# Minibinder substitutions against an aphid THAP domain protein

The target was a THAP-type domain-containing protein from Aphidinae, possibly a single domain of it.

Target sequence: MPSTKCSVLGCTSKEKKHVFPNTDGDYKIWLECCNNEKLFKMDKSLVRKRYAVCHIHFDKSCESPGTSKLKKCSLPTLNLSKSNNTIKY

Starting binder, 90 residues: NSHLQLSEQIRLIMKIIVKNRGSSPSEVRKKFRKLVKKHPSMLSLVGKSREFHFYLVKNNMRQHGLSDKVSDKKIKEFVDVFISVLKELN

The predicted pose of the binder on its target:
Amino acid sequence: MPSTKCSVLGCTSKEKKHVFPNTDGDYKIWLECCNNEKLFKMDKSLVRKRYAVCHIHFDKSCESPGTSKLKKCSLPTLNLSKSNNTIKY
Amino acid sequence: NSHLQLSEQIRLIMKIIVKNRGSSPSEVRKKFRKLVKKHPSMLSLVGKSREFHFYLVKNNMRQHGLSDKVSDKKIKEFVDVFISVLKELN
């Protein structure tokens, strides 16, 4: 079983997690979406091994029809901060 | 309530780009200025890369069946305008 952690600070979701994309461009974009300062300092291979992004952070439109599988080039855009006490603007 | 999630922020930016795809940069700049003033939380996007904005807007267009409505060149042009607006109002 994977022991990966969700990259979004304060996320307590138990839903499945999606591995960071391998392509450098897409990887950088996911890092920017998650905005987790710790991960910017880490090596990509280590981040991809130890971190992921919970399904709750993806819009329903990212799902392939009839499945919970993400469409190609999906980006995490939802619930990117803790509700109520860690939301920044 | 001016706080928006990233998904909502990108959707609003994308809608302006699509609706105004035939407009001048200065006309679109006015639309973006109004948007940011209405939703100051968008200033949190200051510091995000040009690539970040481009890919999120393009991804949002793809998800809504709008991929062929605006050329990549025009998207990049209007993204640069939006980034300039963020810097102006920050």

The site combined a helical patch around target Ile29, Glu32 and Cys33 with a loop running from Cys73 to Leu80. All structures and binding outcomes here were computational predictions, and none was measured. Each mutant was compared with the template, the best binder so far, and its substitutions were kept only where stated.

## Leu6 to Phe, Ser44 to Asn

Leu6, in the binder's first helix, packed against target Cys33, Thr77 and Leu80, while Ser44 in helix 3 had no stable contact. The mutant ranked worse and could not be placed reliably. The ring may have been too bulky, though it was not tested alone.

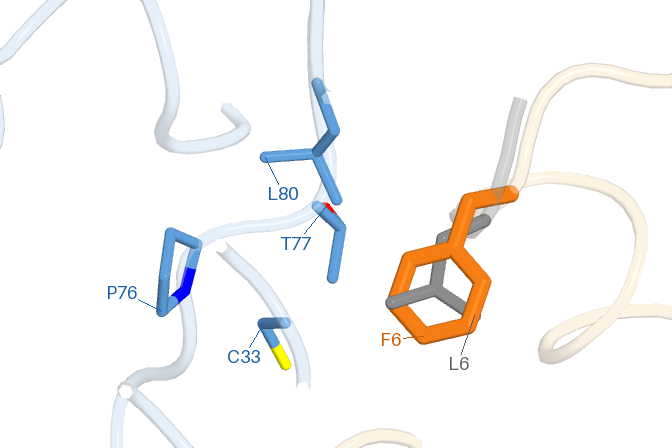
Leu6 to Phe near target Cys33, Thr77 and Leu80, with the old side chain gray, the new one orange and the target blue. Each close-up shows one of several predicted models, with close polar atoms joined by dashes; the text goes by what most predictions agree on, which may be fewer bonds.

## Leu56 to Arg

Leu56 in helix 4 rested against target Cys33 and Leu75. Predicted affinity was lower, and no dependable pose emerged. A long, charged side chain probably suited this nonpolar patch poorly.

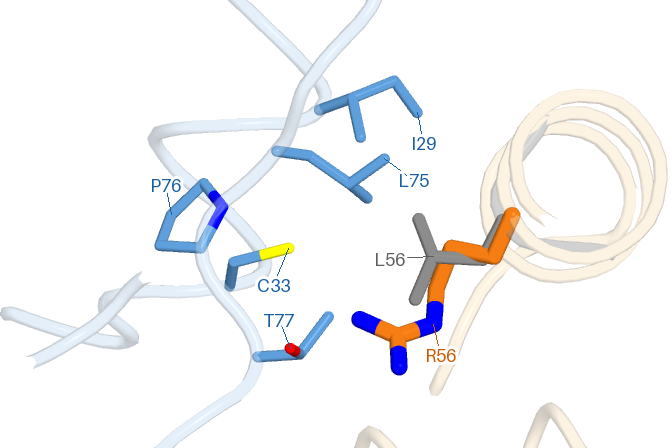
Leu56 to Arg near target Cys33 and Leu75.

## Phe52 to Tyr, Leu56 to Tyr

Phe52 lay against target Ile29, Glu32 and Cys33, one helical turn from Leu56. The predicted effect was negative, with the binding mode uncertain. Either tyrosine could have crowded the patch or buried an unpaired hydroxyl.

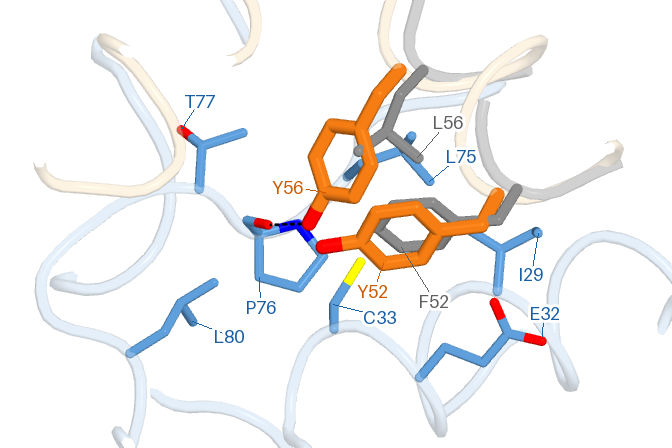
Phe52 to Tyr and Leu56 to Tyr near target Ile29, Cys33 and Leu75.

## Asn59 to His, Gln63 to Leu

In helix 4, Asn59 hydrogen-bonded to the target's Cys73 backbone and touched Leu75, while Gln63 grazed Ser61 and Cys62. The ranking barely moved. In a shifted pose, His59 kept only the Leu75 contact and Leu63 met target Asp59 and Ser61, so new packing may have offset the lost bond.

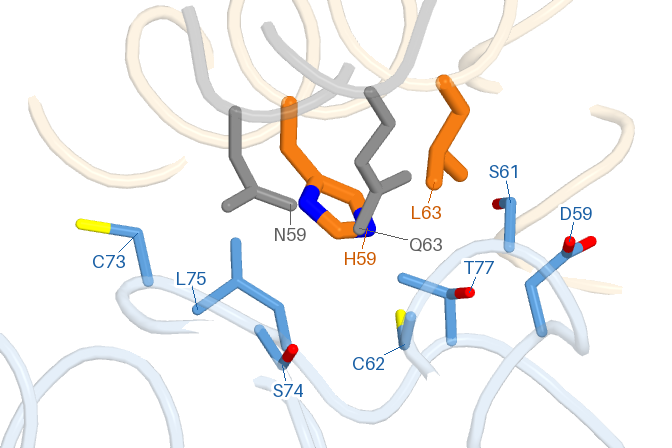
Asn59 to His and Gln63 to Leu near target Asp59, Ser61 and Leu75.

## Pro25 to Lys

Pro25 in helix 2 made no lasting target contact. Predicted affinity was essentially unchanged, and the lysine also stayed clear of the interface.

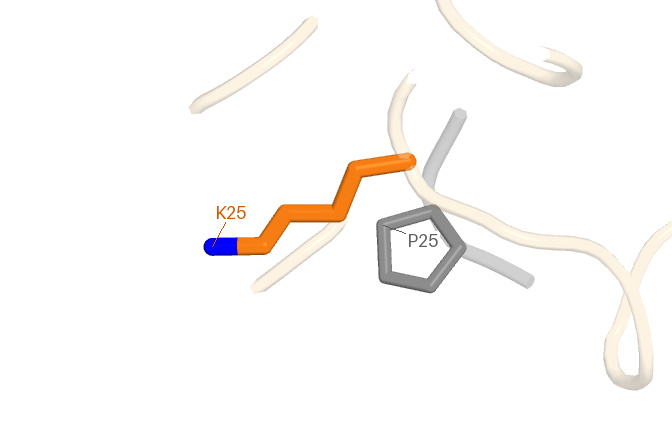
Pro25 to Lys, with no target residue close enough to draw.

## Gln5 to Met, Leu56 to Tyr

Gln5, in the binder's opening loop, hydrogen-bonded to the target's Asn79 backbone, and Leu56 contacted Cys33 and Leu75. This pair was predicted to diminish binding and gave no reliable pose. Methionine could not supply that bond, and tyrosine may have been too large.

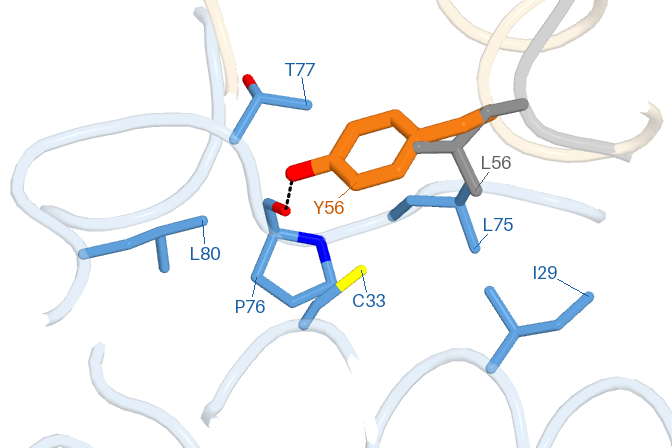
Leu56 to Tyr near target Cys33 and Leu75.

## Ser7 to Leu, Phe52 to Lys, Leu56 to Val, Asn59 to Met

Ser7 in helix 1 paired backbone to backbone with target Thr77, and the other residues faced the target from Ile29 across to Leu75. The mutant ranked worse, with its placement unresolved. Lysine at the largely nonpolar position 52 was one plausible cause.

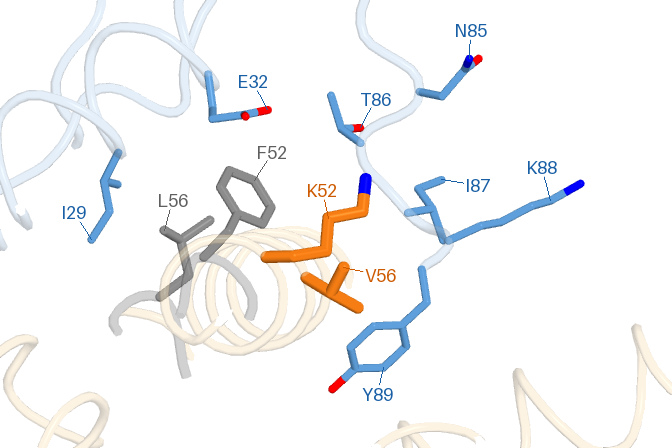
Phe52 to Lys and Leu56 to Val, with target Ile29, Glu32 and Asn85 to Tyr89.

## Glu51 to Leu, Phe52 to Tyr

Glu51 in helix 4 only brushed target Lys28 and Ile29, whereas Phe52 packed on that same target helix. Predicted affinity fell, and the pose was uncertain. Suspicion again fell on the added hydroxyl, although Leu51 could have contributed.

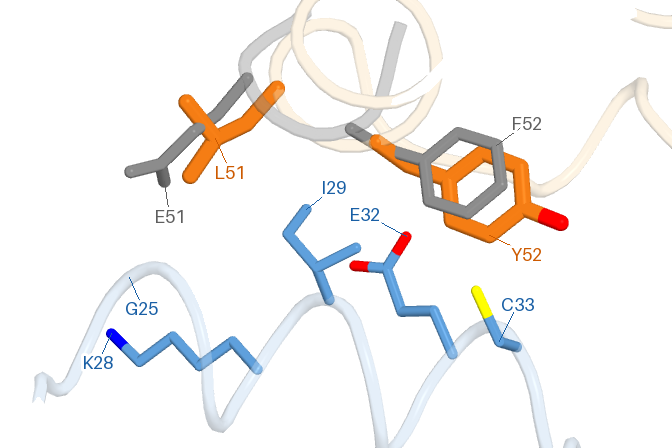
Glu51 to Leu and Phe52 to Tyr near target Lys28, Ile29 and Glu32.

## Glu51 to Gln

This substitution removed the charge from a residue that skimmed target Lys28 and Ile29. The predicted effect was neutral. Gln51 still grazed Ile29, and binder Arg62 gained a hydrogen bond to the target's Cys73 backbone. The charge at this edge position seemed to matter little.

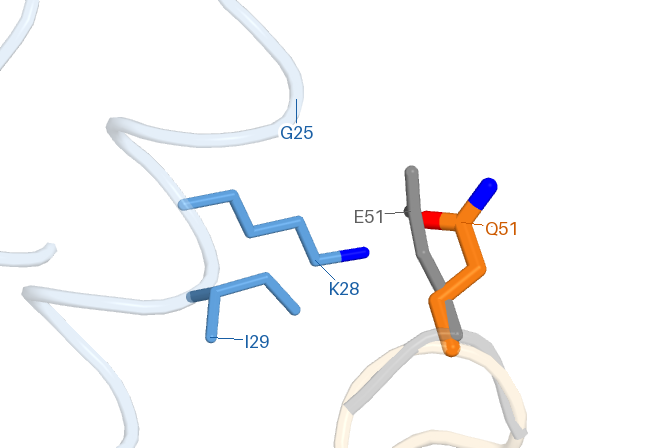
Glu51 to Gln near target Lys28 and Ile29.

## Tyr55 to Arg

Tyr55 in helix 4 leaned on target Ile29. Arginine was predicted to boost binding greatly, and this mutant became the template. Arg55 kept the Ile29 contact and formed a salt bridge with target Asp26. Its hydrocarbon stem probably stood in for the ring while its charged tip reached the acid.

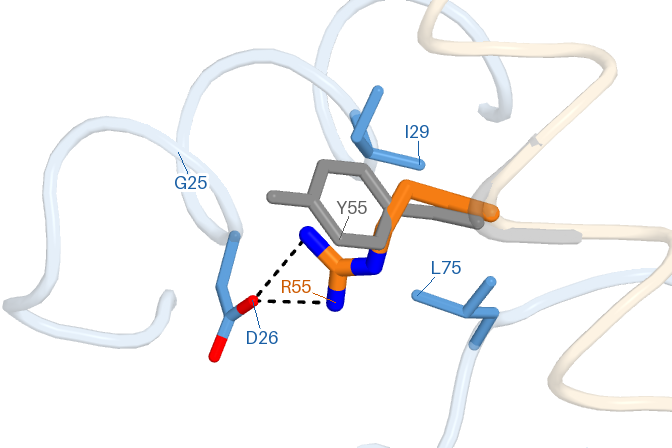
Tyr55 to Arg near target Asp26 and Ile29.

## Leu6 to Lys, Ser7 to Asp, Leu43 to Phe, Phe52 to Tyr

Leu6 and Ser7 held the target loop around Thr77, Phe52 met the target helix, and Leu43 had no steady contact. The mutant ranked far worse and lacked a credible pose. Charge at position 6 and the recurring Tyr52 were both possible causes.

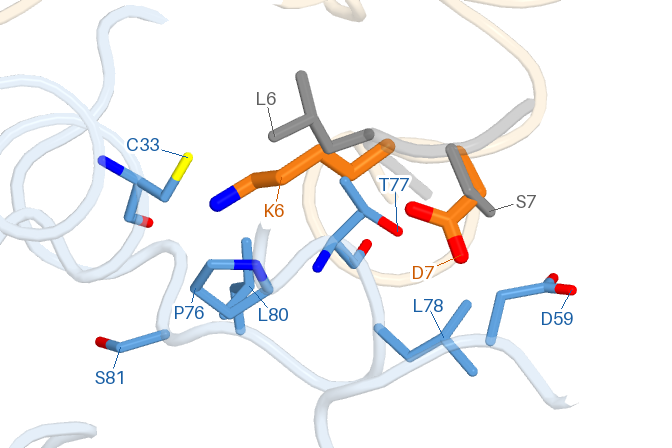
Leu6 to Lys and Ser7 to Asp, overlaid on the template's pose near target Asp59, Thr77 and Leu80.

## His3 to Asn, Lys48 to Glu, Phe52 to Tyr, Arg55 to Glu

The binder's loop residue His3 touched target Lys82 and Ile87, and Lys48, also in a loop, hydrogen-bonded to the Glu32 backbone and Asn35. Phe52 and Arg55 shared target Ile29, with Arg55 bridging to Asp26. Predicted affinity was much lower, and no trustworthy pose was found. The new glutamates may have repelled target Glu32 and Asp26, but Tyr52 was also present.

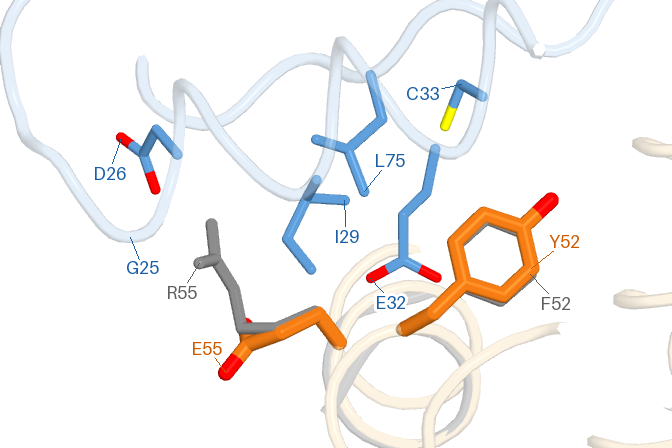
Phe52 to Tyr and Arg55 to Glu, overlaid on the template's pose near target Asp26, Ile29 and Glu32.

## Leu6 to Asn

In this template Leu6 nestled against target Thr77 and Leu80. The predicted effect was negative. Asn6 made no stable contact, the pose moved, and binder Ser7 lost its backbone bond to Thr77. Leucine's nonpolar packing had probably held the neighboring backbone in place.

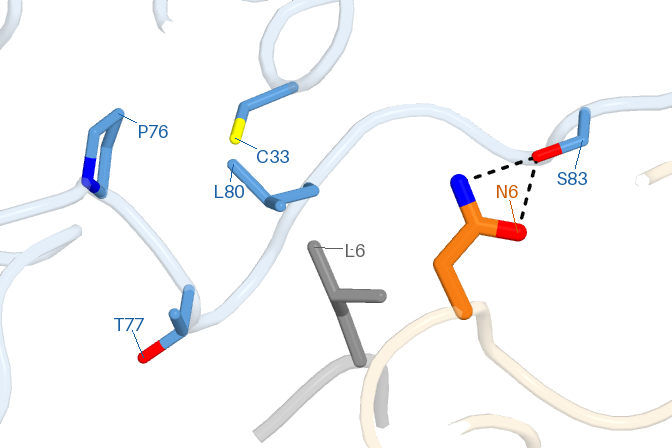
Leu6 to Asn near target Thr77 and Leu80.

## Leu43 to Gln, Ser44 to Asn, Lys48 to His, Arg55 to Ile

Leu43 had no regular partner and Ser44 grazed target Asn85, while Lys48 bonded to Glu32 and Asn35, and Arg55 to Asp26. Together the substitutions were predicted to diminish binding. Gln43 stayed unengaged, Asn44 brushed target Thr86, His48 bonded only to Glu32, and Ile55 kept just the Ile29 packing. The lost polar links may have been responsible.

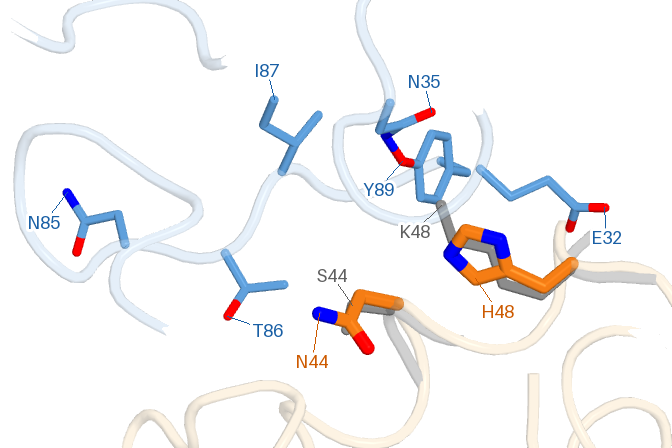
Lys48 to His and Ser44 to Asn near target Glu32, Asn35 and Thr86.

## Ser7 to Asp, Ser44 to Pro, Arg55 to Gly, Leu56 to Val

Ser7 bonded to target Thr77, Ser44 skimmed Asn85, Arg55 paired with Asp26, and Leu56 touched Cys33 and Leu75. The mutant ranked about level with the template.

The pose shifted, and the salt bridge and binder Lys48's bond to Asn35 disappeared. Val56 still met target Leu75, while Asp7 added a hydrogen bond to Thr77 and packing on Leu78, despite nearing the like-charged Asp59. Binder Leu6 and Asn59 regained target Cys33 and the Cys73 backbone, respectively. These gains may have balanced the losses.

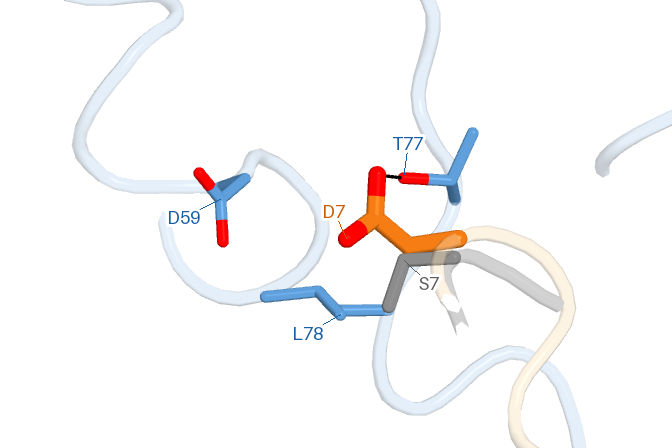
Ser7 to Asp near target Asp59, Thr77 and Leu78.

## Pro25 to Lys, Asn59 to Gln

Pro25 sat away from the interface, and Asn59 now only packed against target Leu75. Predicted affinity was much higher, making this the new template. Gln59 added a hydrogen bond to the Leu75 backbone, and binder Leu6 regained target Cys33. Lys25 made no stable contact and had been neutral alone earlier, so glutamine's longer reach was the likelier cause.

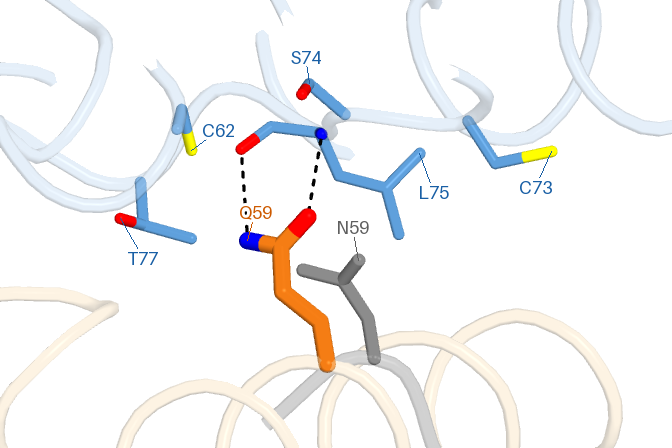
Asn59 to Gln near target Cys73 and Leu75.

## Gln9 to Leu, Ser23 to Ala

Neither Gln9 in helix 1 nor the loop residue Ser23 steadily touched the target. Predicted binding stayed about the same, and neither replacement found a partner.

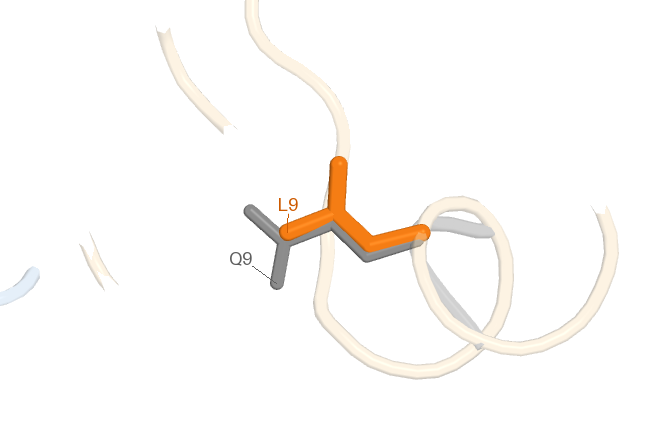
Gln9 to Leu, with no target residue near enough to show.

## Gln9 to Leu

Here the noncontacting Gln9 was replaced alone. The ranking was again little changed, consistent with Leu9 remaining outside the interface.

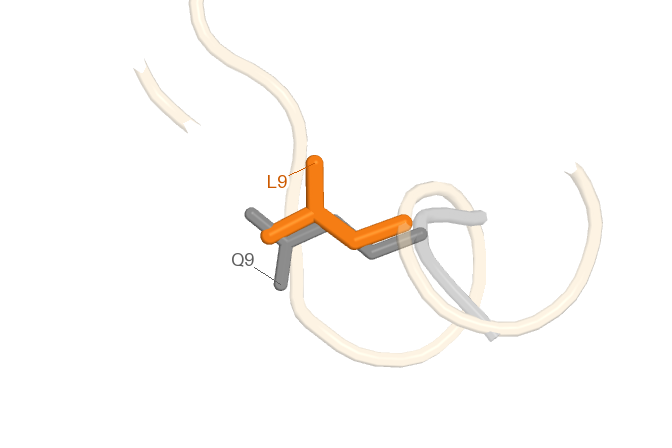
Gln9 to Leu, without any target residue in drawing range.

## Gln9 to Leu, Met14 to Arg, Asn20 to Gln, Ser44 to Glu

None of these residues, in helices 1 and 3, had a stable target contact. The mutant ranked better and became the template. Only Glu44 engaged the target, packing against Lys82 and hydrogen-bonding to the Ser83 backbone. Binder His3 gained packing on target Asn79, and Leu4 gained packing and a backbone bond with Leu80. Meanwhile, binder Leu6 and Leu56 lost target Cys33, and Ser7 stopped packing on Thr77. A more extended hold on the target loop may explain the gain, though Glu44 was never tested alone.

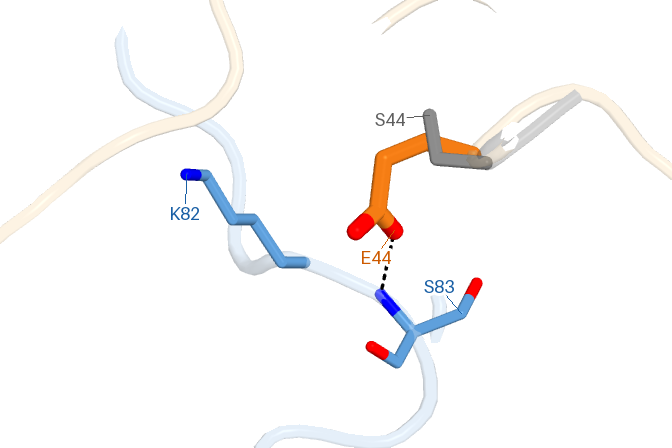
Ser44 to Glu near target Lys82 and Ser83.

## The final design

That mutant was the best overall, ranking far better than the starting binder with a confidently predicted interface. It carried Leu9, Arg14, Gln20, Lys25, Glu44, Arg55 and Gln59.

Final sequence: NSHLQLSELIRLIRKIIVKQRGSSKSEVRKKFRKLVKKHPSMLELVGKSREFHFRLVKQNMRQHGLSDKVSDKKIKEFVDVFISVLKELN

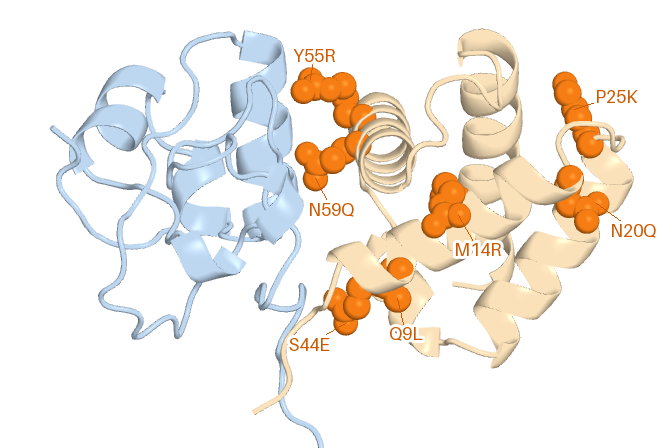
The final complex, with the target pale blue, the binder pale orange and side chains that differ from the start as orange spheres.

## What the target wanted

The predictions favored a nonpolar center of binder Leu6 against target Thr77 and Leu80, Phe52 against Ile29 and Cys33, and a modest aliphatic residue at 56 against Leu75. Binder residues 4 to 7 secured the target loop through backbone hydrogen bonds.

Around that center, they favored long polar side chains: Arg55 for target Asp26, Gln59 for the Leu75 backbone and, less certainly, Glu44 for Lys82 and Ser83. Binder Lys48 and Ser49 maintained hydrogen bonds with target Glu32. The salt bridge appeared valuable, though one rearranged mutant held its rank without it.

The clearest things to avoid were asparagine at 6 and arginine at 56. Tyrosine at 52 or 56, phenylalanine or lysine at 6, and acids at 48 and 55 appeared only in lower-ranked combinations, so the case against each was less direct.